# Antibody variants against a CarD-like/TRCF RNAP-interacting domain-containing protein

Target, a CarD-like/TRCF RNAP-interacting domain-containing protein, possibly just one domain of it: MYKVNSKVMHALHGLGTIESIEEKDILGSVSTFAVVAFDKMQVMVNLNSRNSSIRNPITQEGVDGVMDHLRNCTPELPNNHNQRHKMILELIKSGDIEKTCLVVKGLTLLSQKRDLAARDAKALEQGMRLLSEELGNAVGSAPEHLLDTLTQTCLENEKELVSA

Starting Fv, its heavy chain (HC) and light chain (LC) each numbered sequentially: VH: EVQLVESGGDLVKPGGSLKLSCAASRFTFSIYPMSWVRQTPDKRLEWVATIIAFVGSTYYPDSVKGRFTISRDNAKNTLYLQMSSLRSEDTAMYYCARRNYHAMDYWGQGTSVTVSS VL: DVVMTQTPLSLPVSLGDQASISCRSSQSYVSSFGDTYLHWYLQKPGQSPKVLMYKVSNRVSGVSDRFSGSGSGTDFTLKISRVEAEDLGVYFCSQYIEGLTTFGAGTKLELK

Structure prediction before any mutation:
Amino acid sequence: MYKVNSKVMHALHGLGTIESIEEKDILGSVSTFAVVAFDKMQVMVNLNSRNSSIRNPITQEGVDGVMDHLRNCTPELPNNHNQRHKMILELIKSGDIEKTCLVVKGLTLLSQKRDLAARDAKALEQGMRLLSEELGNAVGSAPEHLLDTLTQTCLENEKELVSA
Amino acid sequence: EVQLVESGGDLVKPGGSLKLSCAASRFTFSIYPMSWVRQTPDKRLEWVATIIAFVGSTYYPDSVKGRFTISRDNAKNTLYLQMSSLRSEDTAMYYCARRNYHAMDYWGQGTSVTVSS
Amino acid sequence: DVVMTQTPLSLPVSLGDQASISCRSSQSYVSSFGDTYLHWYLQKPGQSPKVLMYKVSNRVSGVSDRFSGSGSGTDFTLKISRVEAEDLGVYFCSQYIEGLTTFGAGTKLELK
């Protein structure tokens, strides 16, 4: 159950904080809404919806499982630019951290083959922000300090550090 | 193999400005954090700037904070160091380095900066 | 504020000797993933530094198994089991802590 001052994950906006819980009468029906703060904005989320756009963030106990999934998952992103874009949007919109891992790993691996198109580069940036915010909250670290580890975890089975 | 080529080193007077460039090739530049490291005439190494991949956060030691600005252009695979208010103690060989596991796993050959009257 | 102290600053050796280089940090650090970002570099004369060891004890691919790294907390050691001519140069340690990097002063490995 969500409480004021609780941290939550929004599928698109990332890590946020519940500032208030309010009841609103909409067309004769009373619904409970959470007002969620993200950096520079607030989003009102209907808590009575079965497809709520927020969830509880993972805890420290779940971190190893997410990292193992990132390491071992086998993303299969479409070769077609438009199909890939659609699949990426669906995976991120799901709010499922393991599906975000598929996006991040798949685009990181694609970047090893060629320069990313603008949409792919932006999607990778978004996926990295979502993962690092949630994992950072779970382990008590600022998100930017996790990004190198996330990149290396994506590449772990592809190459090692090499002395020139 | 990863290739990093620095340029823009010069002789400048104290108080002057200089912009260094580092051309990166043969790796995916945009996904790696990048740093500048300088080697002073006494052969000590001093880290002077880092820019993080994706979010672009920057880090500096107190010795250069407010005077140096690291930036990157991922479309051009180029790292920059804008130096201003230069001092004699900024005289050094400046290296561009790629970071991996926060180690500097590839270094360029360096570009020389001399700050002298 | 981190200070990295390397000892010795100069280490004269004969080829085939064992060598041991110490790096002490003023600040212990372990990341949220359990890693310590203590790294070793070798700079040969006329060359840029090259990474040798990362995260205390991991050899970079292509580095001889004559090199080993160890340590924890604030005290770290690089060992060379049998010094060869290609090992001569200046060894630097570094530590990374949440965006900040500090190098040691270097240890010059040179022939007696």
């Amino acid at each position: 159950m969500y409480k004021v001052n609780s941290k939550v994950m929004h599928a698109l906006h990332g890590l946020g904080t519940i500032e208030s819980i309010e009841e609103k009468d909409i067309l004769g029906s009373v619904s409970t809404f959470a007002v969620v703060a993200f950096d520079k904005m607030q989003v009102m989320v209907n808590l009575n919806s079965r497809n709520s756009s927020i969830r509880n963030p993972i805890t420290q106990e779940g971190v190893d499982g997410v990292m193992d999934h990132l390491r071992n998952c086998t993303p299969e992103l479409p070769n077609n630019h438009n199909q890939r874009h659609k699949m990426i949007l669906e995976l991120i919109k799901s709010g499922d951290i393991e599906k975000t891992c598929l996006v991040v790993k798949g685009l990181t691996l694609l970047s090893q083959k060629r320069d990313l198109a603008a949409r792919d580069a932006k999607a990778l940036e978004q996926g990295m922000r979502l993962l690092s915010e949630e994992l950072g909250n779970a382990v008590g670290s600022a998100p930017e300090h996790l990004l190198d580890t996330l990149t290396q975890t994506c590449l772990e089975n592809e190459k090692e550090l090499v002395s020139a | 193999e990863v290739q990093l080529v620095e340029s823009g080193g010069d002789l400048v007077k104290p108080g002057g400005s200089l912009k260094l460039s580092c051309a990166a090739s043969r790796f995916t530049f945009s996904i790696y954090p990048m740093s500048w490291v300088r080697q002073t005439p006494d052969k000590r190494l001093e880290w002077v700037a880092t820019i993080i991949a994706f979010v672009g956060s920057t880090y500096y030691p107190d010795s250069v904070k407010g005077r140096f600005t690291i930036s990157r252009d991922n479309a051009k695979n180029t790292l920059y160091l804008q130096m201003s208010s230069l001092r004699s103690e900024d005289t050094a060989m400046y290296y561009c380095a790629r970071r991996n596991y926060h180690a500097m796993d590839y270094w360029g050959q360096g570009t020389s900066v001399t700050v002298s009257s | 504020d981190v200070v990295m102290t390397q000892t010795p600053l100069s280490l004269p050796v004969s080829l085939g000797d064992q060598a041991s280089i110490s790096c002490r940090s003023s600040q212990s650090y372990v990341s949220s993933f359990g890693d310590t970002y203590l790294h070793w570099y070798l700079q040969k004369p006329g060359q840029s530094p090259k990474v040798l060891m990362y995260k205390v004890s991991n050899r970079v691919s292509g580095v001889s198994d004559r090199f080993s790294g160890s340590g924890s907390g604030t005290d770290f050691t690089l060992k060379i089991s049998r010094v060869e001519a290609e090992d001569l140069g200046v060894y630097f340690c570094s530590q990374y802590i949440e965006g900040l990097t500090t190098f040691g002063a270097g240890t010059k490995l040179e022939l007696k």

All structures and binding outcomes here come from computed predictions, not from measurements.

## HC tyrosine 59 to phenylalanine and HC asparagine 100 to tyrosine

HC Tyr59 in CDR-H2 hydrogen-bonded to target Glu144 and lay against His145. HC Asn100 in CDR-H3 hydrogen-bonded to target Gln152 and touched Leu161. The variant ranked far worse than its parent, the starting design, and had no reliable pose. Losing the hydroxyl or crowding the asparagine's site could each have been responsible.

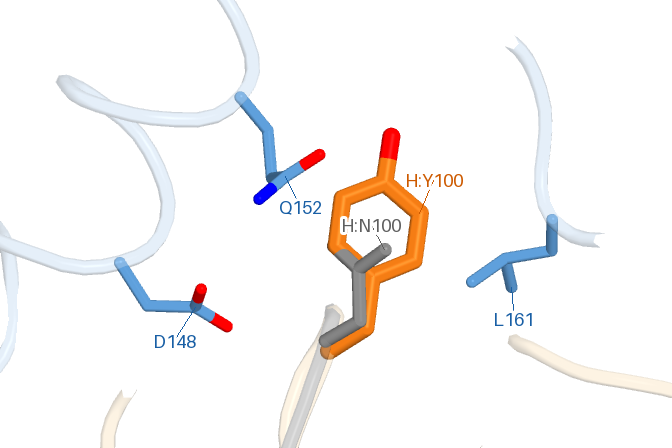
HC asparagine 100 to tyrosine on the parent's pose, with the old side chain gray, the new one orange and target Asp148, Gln152 and Leu161 blue. In every panel, a dashed line is a polar contact in that particular model; some don't hold up in repeat predictions, and the text doesn't count them.

## HC phenylalanine 54 to threonine and LC serine 32 to arginine

HC Phe54 in CDR-H2 rested on target Leu124, Met128 and Leu147, and LC Ser32 in CDR-L1 on target Val139. The predicted effect was strongly negative, leaving the docking uncertain. Threonine probably covered too little of that hydrophobic patch, though a charge beside the valine may also have hurt.

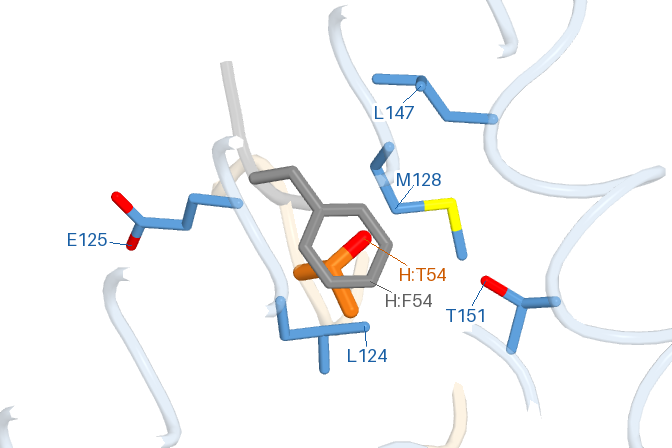
HC phenylalanine 54 to threonine near target Leu124, Met128 and Leu147.

## LC phenylalanine 33 to arginine and LC tyrosine 96 to leucine

LC Phe33 in CDR-L1 nestled against target Met67, Leu146 and Thr149, while LC Tyr96 in CDR-L3 grazed target His145. By the model, this variant was much less likely to bind. No dependable pose emerged, plausibly because arginine suited the ring's largely nonpolar site poorly.

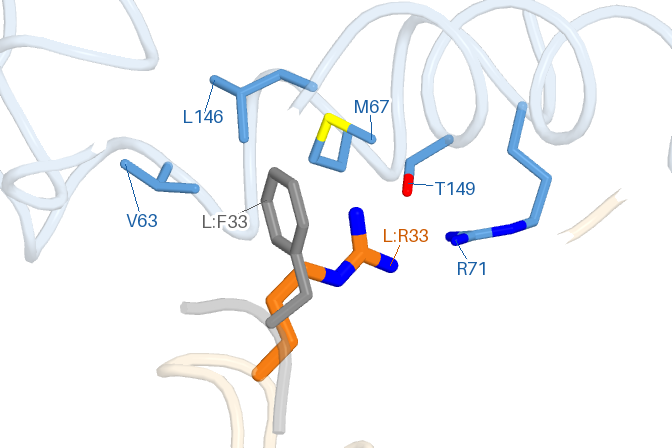
LC phenylalanine 33 to arginine on the parent's pose, near target Met67, Leu146 and Thr149.

## HC phenylalanine 54 to glutamine and LC tyrosine 54 to phenylalanine

HC Phe54 covered the target's Leu124, Met128 and Leu147 patch, and framework LC Tyr54 met target Leu161. These changes were predicted to destabilize the complex severely, and the Fv could not be placed with confidence. A polar amide on the greasy patch seemed the likelier cause.

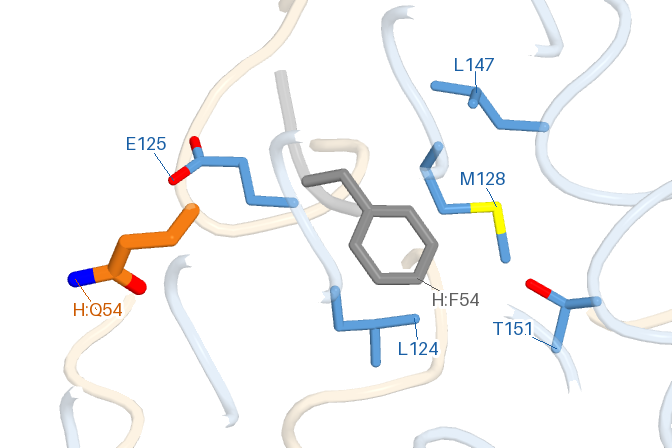
HC phenylalanine 54 to glutamine on the parent's pose, near target Leu124, Met128 and Leu147.

## HC serine 57 to asparagine and HC histidine 102 to asparagine

HC Ser57 in CDR-H2 only brushed target Glu144. HC His102 in CDR-H3 leaned on target Asp148 and hydrogen-bonded to it through the backbone. The variant ranked better and became the parent.

HC Asn57 now lay against Glu144 and hydrogen-bonded to it, while HC Asn102 kept the backbone bond. The pose shifted, taking HC Asn100, HC Asp105 and LC Tyr54 off target Leu161. The longer amide's reach to the carboxylate may explain the gain, but neither change was tested alone.

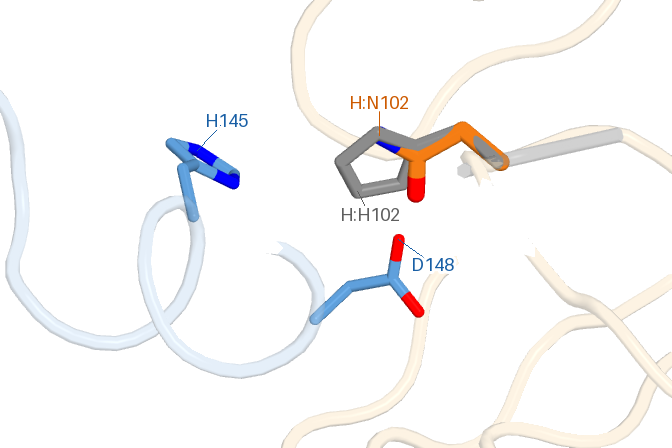
HC histidine 102 to asparagine near target His145 and Asp148.

## HC isoleucine 31 to histidine

HC Ile31 in CDR-H1 made only glancing contact with target Ser111, Gln112 and Thr151. Replacing it had a large negative predicted effect and left no credible pose. A polar ring may have fitted badly in the space the aliphatic chain had filled.

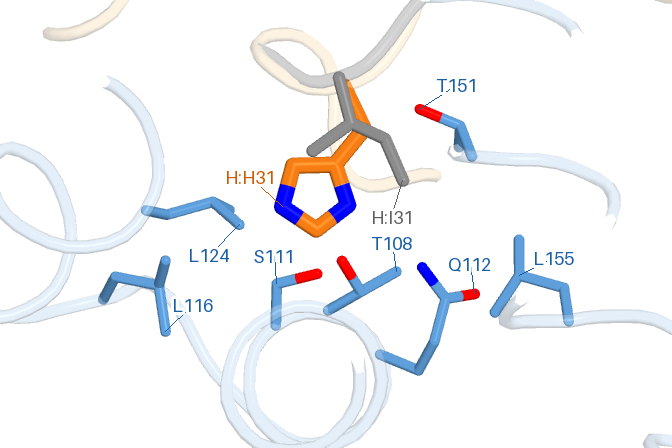
HC isoleucine 31 to histidine on the parent's pose, near target Ser111, Gln112 and Thr151.

## HC phenylalanine 54 to glycine and LC tyrosine 54 to arginine

In this parent, HC Phe54 touched target Glu125 as well as the hydrophobic patch, whereas LC Tyr54 had no persistent partner. The variant ranked far worse, its pose unresolved. Glycine presumably left the patch bare, although this ring was never replaced on its own.

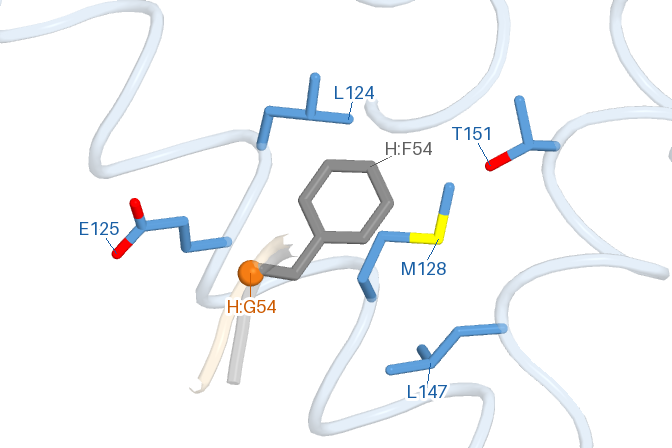
HC phenylalanine 54 to glycine on the parent's pose, near target Leu124, Glu125, Met128 and Leu147.

## HC phenylalanine 27 to proline

HC Phe27 in CDR-H1 made no lasting contact with the target. The change was predicted to stabilize the complex greatly and was carried forward.

HC Pro27 settled against target Arg114 and Asp115. Its neighbor HC Thr28 gave up a hydrogen bond to the target's Ser111 backbone and came to rest on Gln112. Proline restricts the backbone, so it probably held CDR-H1 in a shape that matched the target's loop.

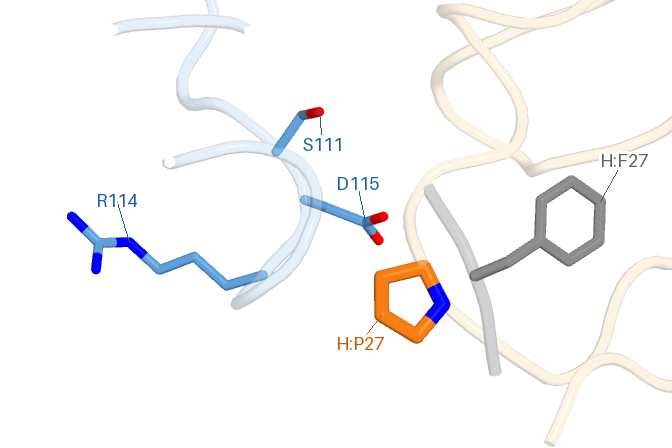
HC phenylalanine 27 to proline near target Ser111, Arg114 and Asp115, with the old binder overlaid on the new pose.

## HC tyrosine 101 to phenylalanine and LC glutamate 98 to aspartate

HC Tyr101 in CDR-H3 touched target Gln152 and Leu161, and its backbone hydrogen-bonded to Asp148. LC Glu98 in CDR-L3 lay against target His145. The model judged the variant less likely to bind. Among these contacts only the one with Leu161 disappeared, so the missing hydroxyl or the shorter acid may have loosened the fit.

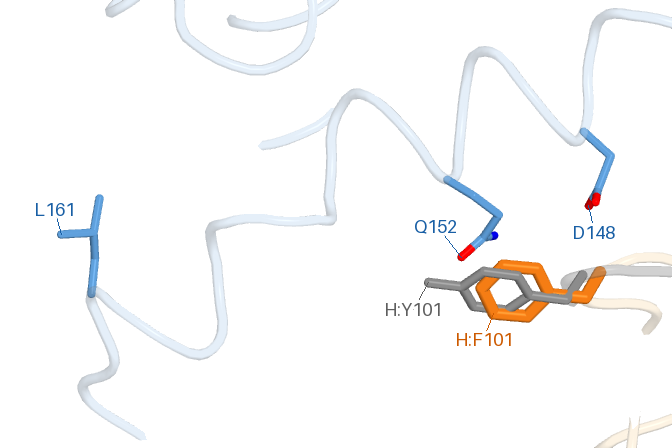
HC tyrosine 101 to phenylalanine near target Asp148, Gln152 and Leu161.

## HC valine 55 to isoleucine

HC Val55 in CDR-H2 sat on target Leu147. The variant ranked about level with the parent, which was retained. Isoleucine also reached target Pro143 and Glu144, but that extra surface apparently added little.

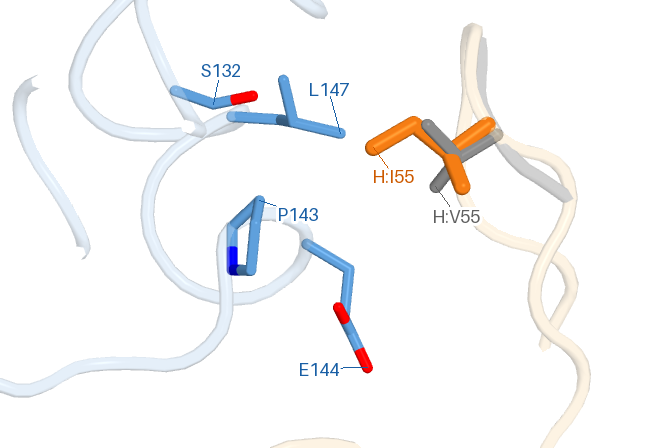
HC valine 55 to isoleucine near target Pro143, Glu144 and Leu147.

## HC proline 27 to isoleucine and HC isoleucine 31 to valine

HC Pro27 met target Arg114 and Asp115, and HC Ile31 now pressed on target Thr151. Together, the changes made binding far less likely in the model. HC Ile27 found no stable partner, and HC Val31 merely skimmed Thr151 and its surroundings. Both loop shape and side-chain reach may have suffered.

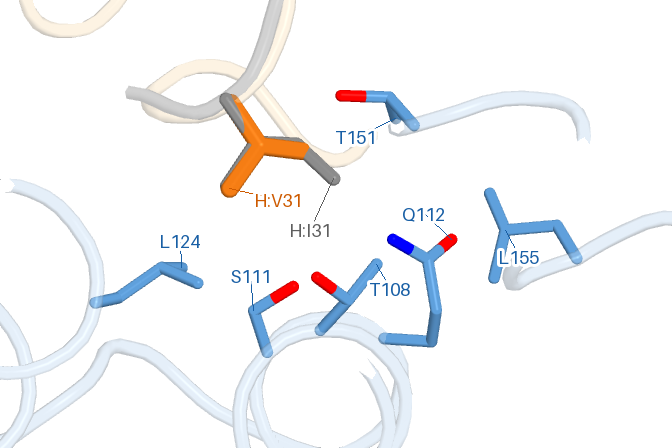
HC isoleucine 31 to valine near target Ser111, Gln112, Leu124 and Thr151.

## HC asparagine 57 to aspartate and HC tyrosine 101 to phenylalanine

HC Asn57 hydrogen-bonded to target Glu144, while HC Tyr101 engaged target Asp148, Gln152 and Leu161. The predicted effect was sharply negative, with no trustworthy pose. Since HC Phe101 had docked in an earlier variant, suspicion fell on aspartate, which would face Glu144 with a like charge and no hydrogen to donate.

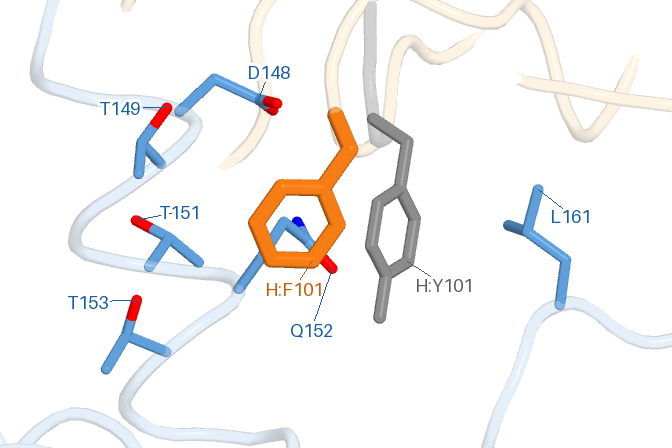
HC tyrosine 101 to phenylalanine on the parent's pose, near target Asp148, Gln152 and Leu161.

## HC proline 27 to histidine and HC asparagine 102 to histidine

HC Pro27 lay on the target's Arg114 and Asp115, and HC Asn102 held target Asp148 through contact and a backbone hydrogen bond. The variant ranked far below the parent. Neither histidine engaged the target consistently, and HC Thr28 left target Gln112. Losing proline's constraint could account for part of this.

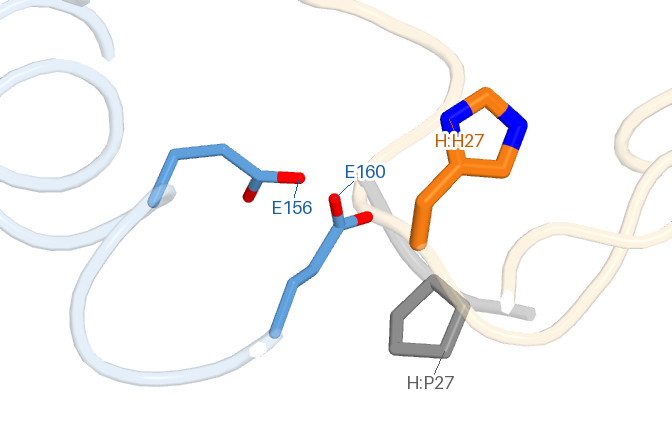
HC proline 27 to histidine with target Glu156 and Glu160, the old binder overlaid on the new pose.

## HC alanine 53 to valine and LC glycine 99 to alanine

HC Ala53 in CDR-H2 just reached target Leu147, as LC Gly99 in CDR-L3 did target His145. The pair was predicted to destabilize the complex badly, and no convincing pose remained. Such faint contacts did not explain this; the added bulk may have distorted either loop.

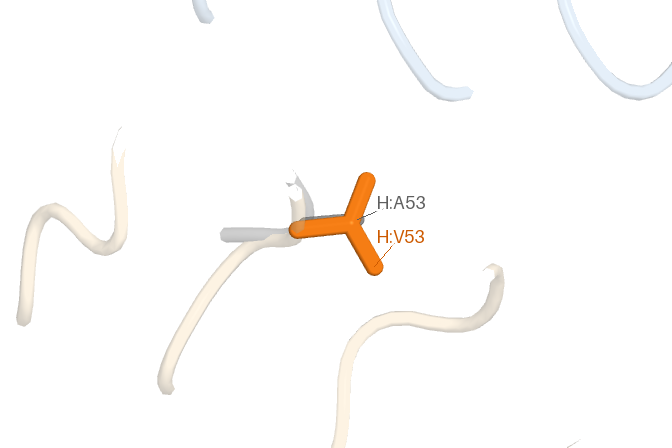
HC alanine 53 to valine, with no target residue close enough to draw.

## HC isoleucine 31 to threonine

HC Ile31 rested against target Thr151. With threonine there, the design ranked much worse. The new side chain only grazed target Ser111, Gln112, Leu124 and Thr151. Taken with histidine and valine, this suggested a site needing both isoleucine's length and its nonpolar character.

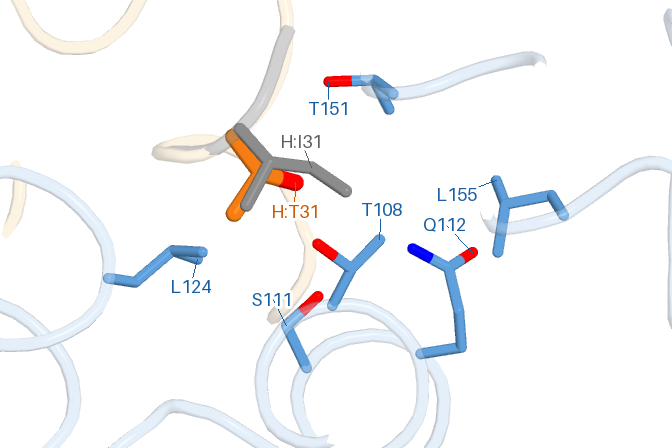
HC isoleucine 31 to threonine near target Ser111, Gln112, Leu124 and Thr151.

## HC isoleucine 52 to leucine and LC valine 60 to asparagine

HC Ile52 in CDR-H2 lightly touched target Glu144 and Leu147. LC Val60 in CDR-L2 lay along target Leu161, Val162 and Ser163. The predicted effect was positive, making this the new parent.

HC Leu52 sat against Glu144, LC Asn60 had no regular partner, and HC Pro27 lost target Asp115. Leucine's branching may have fitted better, and the contacts with the target's tail appeared dispensable.

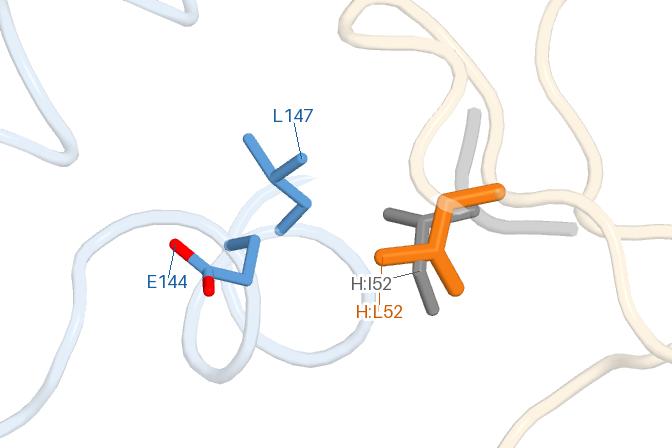
HC isoleucine 52 to leucine near target Glu144 and Leu147.

## HC asparagine 102 to histidine and LC asparagine 60 to valine

HC Asn102 touched target Asp148, while LC Asn60 had no sustained target contact. Restoring the original residues ranked worse. Histidine still met Asp148 and valine did not regain the tail, so the contacts offered no explanation.

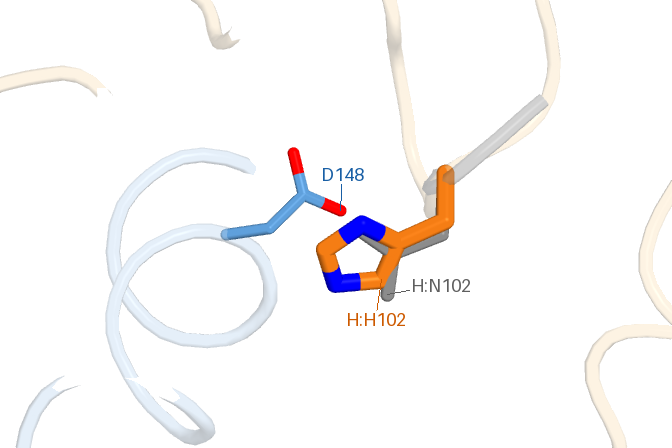
HC asparagine 102 to histidine beside target Asp148.

## The best design and what the target favors

The best design carried HC Pro27, HC Leu52, HC Asn57, HC Asn102 and LC Asn60. It ranked far better than the start and had a confidently predicted interface.

Its sequence: VH: EVQLVESGGDLVKPGGSLKLSCAASRPTFSIYPMSWVRQTPDKRLEWVATILAFVGNTYYPDSVKGRFTISRDNAKNTLYLQMSSLRSEDTAMYYCARRNYNAMDYWGQGTSVTVSS VL: DVVMTQTPLSLPVSLGDQASISCRSSQSYVSSFGDTYLHWYLQKPGQSPKVLMYKVSNRNSGVSDRFSGSGSGTDFTLKISRVEAEDLGVYFCSQYIEGLTTFGAGTKLELK

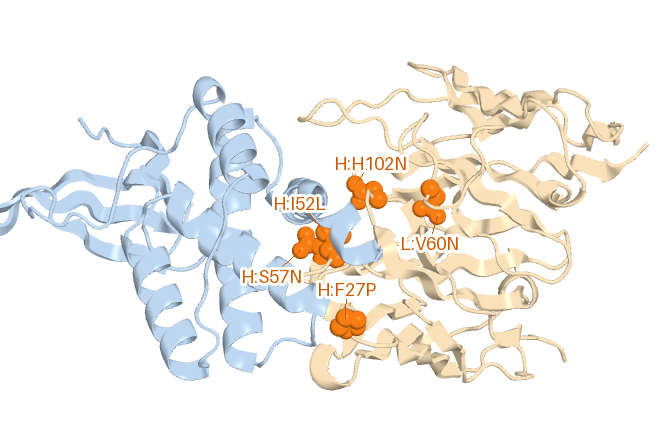
The final complex, target pale blue and binder pale orange, with side chains that differ from the start as orange spheres.

The predictions favored aromatic cover for the target's hydrophobic patches: HC Phe54 on Leu124, Met128 and Leu147, supported by valine or isoleucine at HC 55, and LC Phe33 on Met67 and Leu146. In CDR-H1 they favored isoleucine at HC 31 and proline at HC 27, which ended up against target Lys113 and Arg114.

Along the target's helix from Glu144 to Gln152, they favored mostly neutral partners: HC Leu52 and HC Asn57 at Glu144, HC Tyr101 and HC Asn102 at Asp148, and HC Asn100 at Gln152. HC Tyr59 and LC Glu98 flanked target His145.

The predictions argued against small or polar replacements for either phenylalanine, an acid facing Glu144, a shorter or polar residue at HC 31, and added bulk at HC 53 or LC 99. Apart from HC 31, these warnings rest on paired changes and are correspondingly less certain.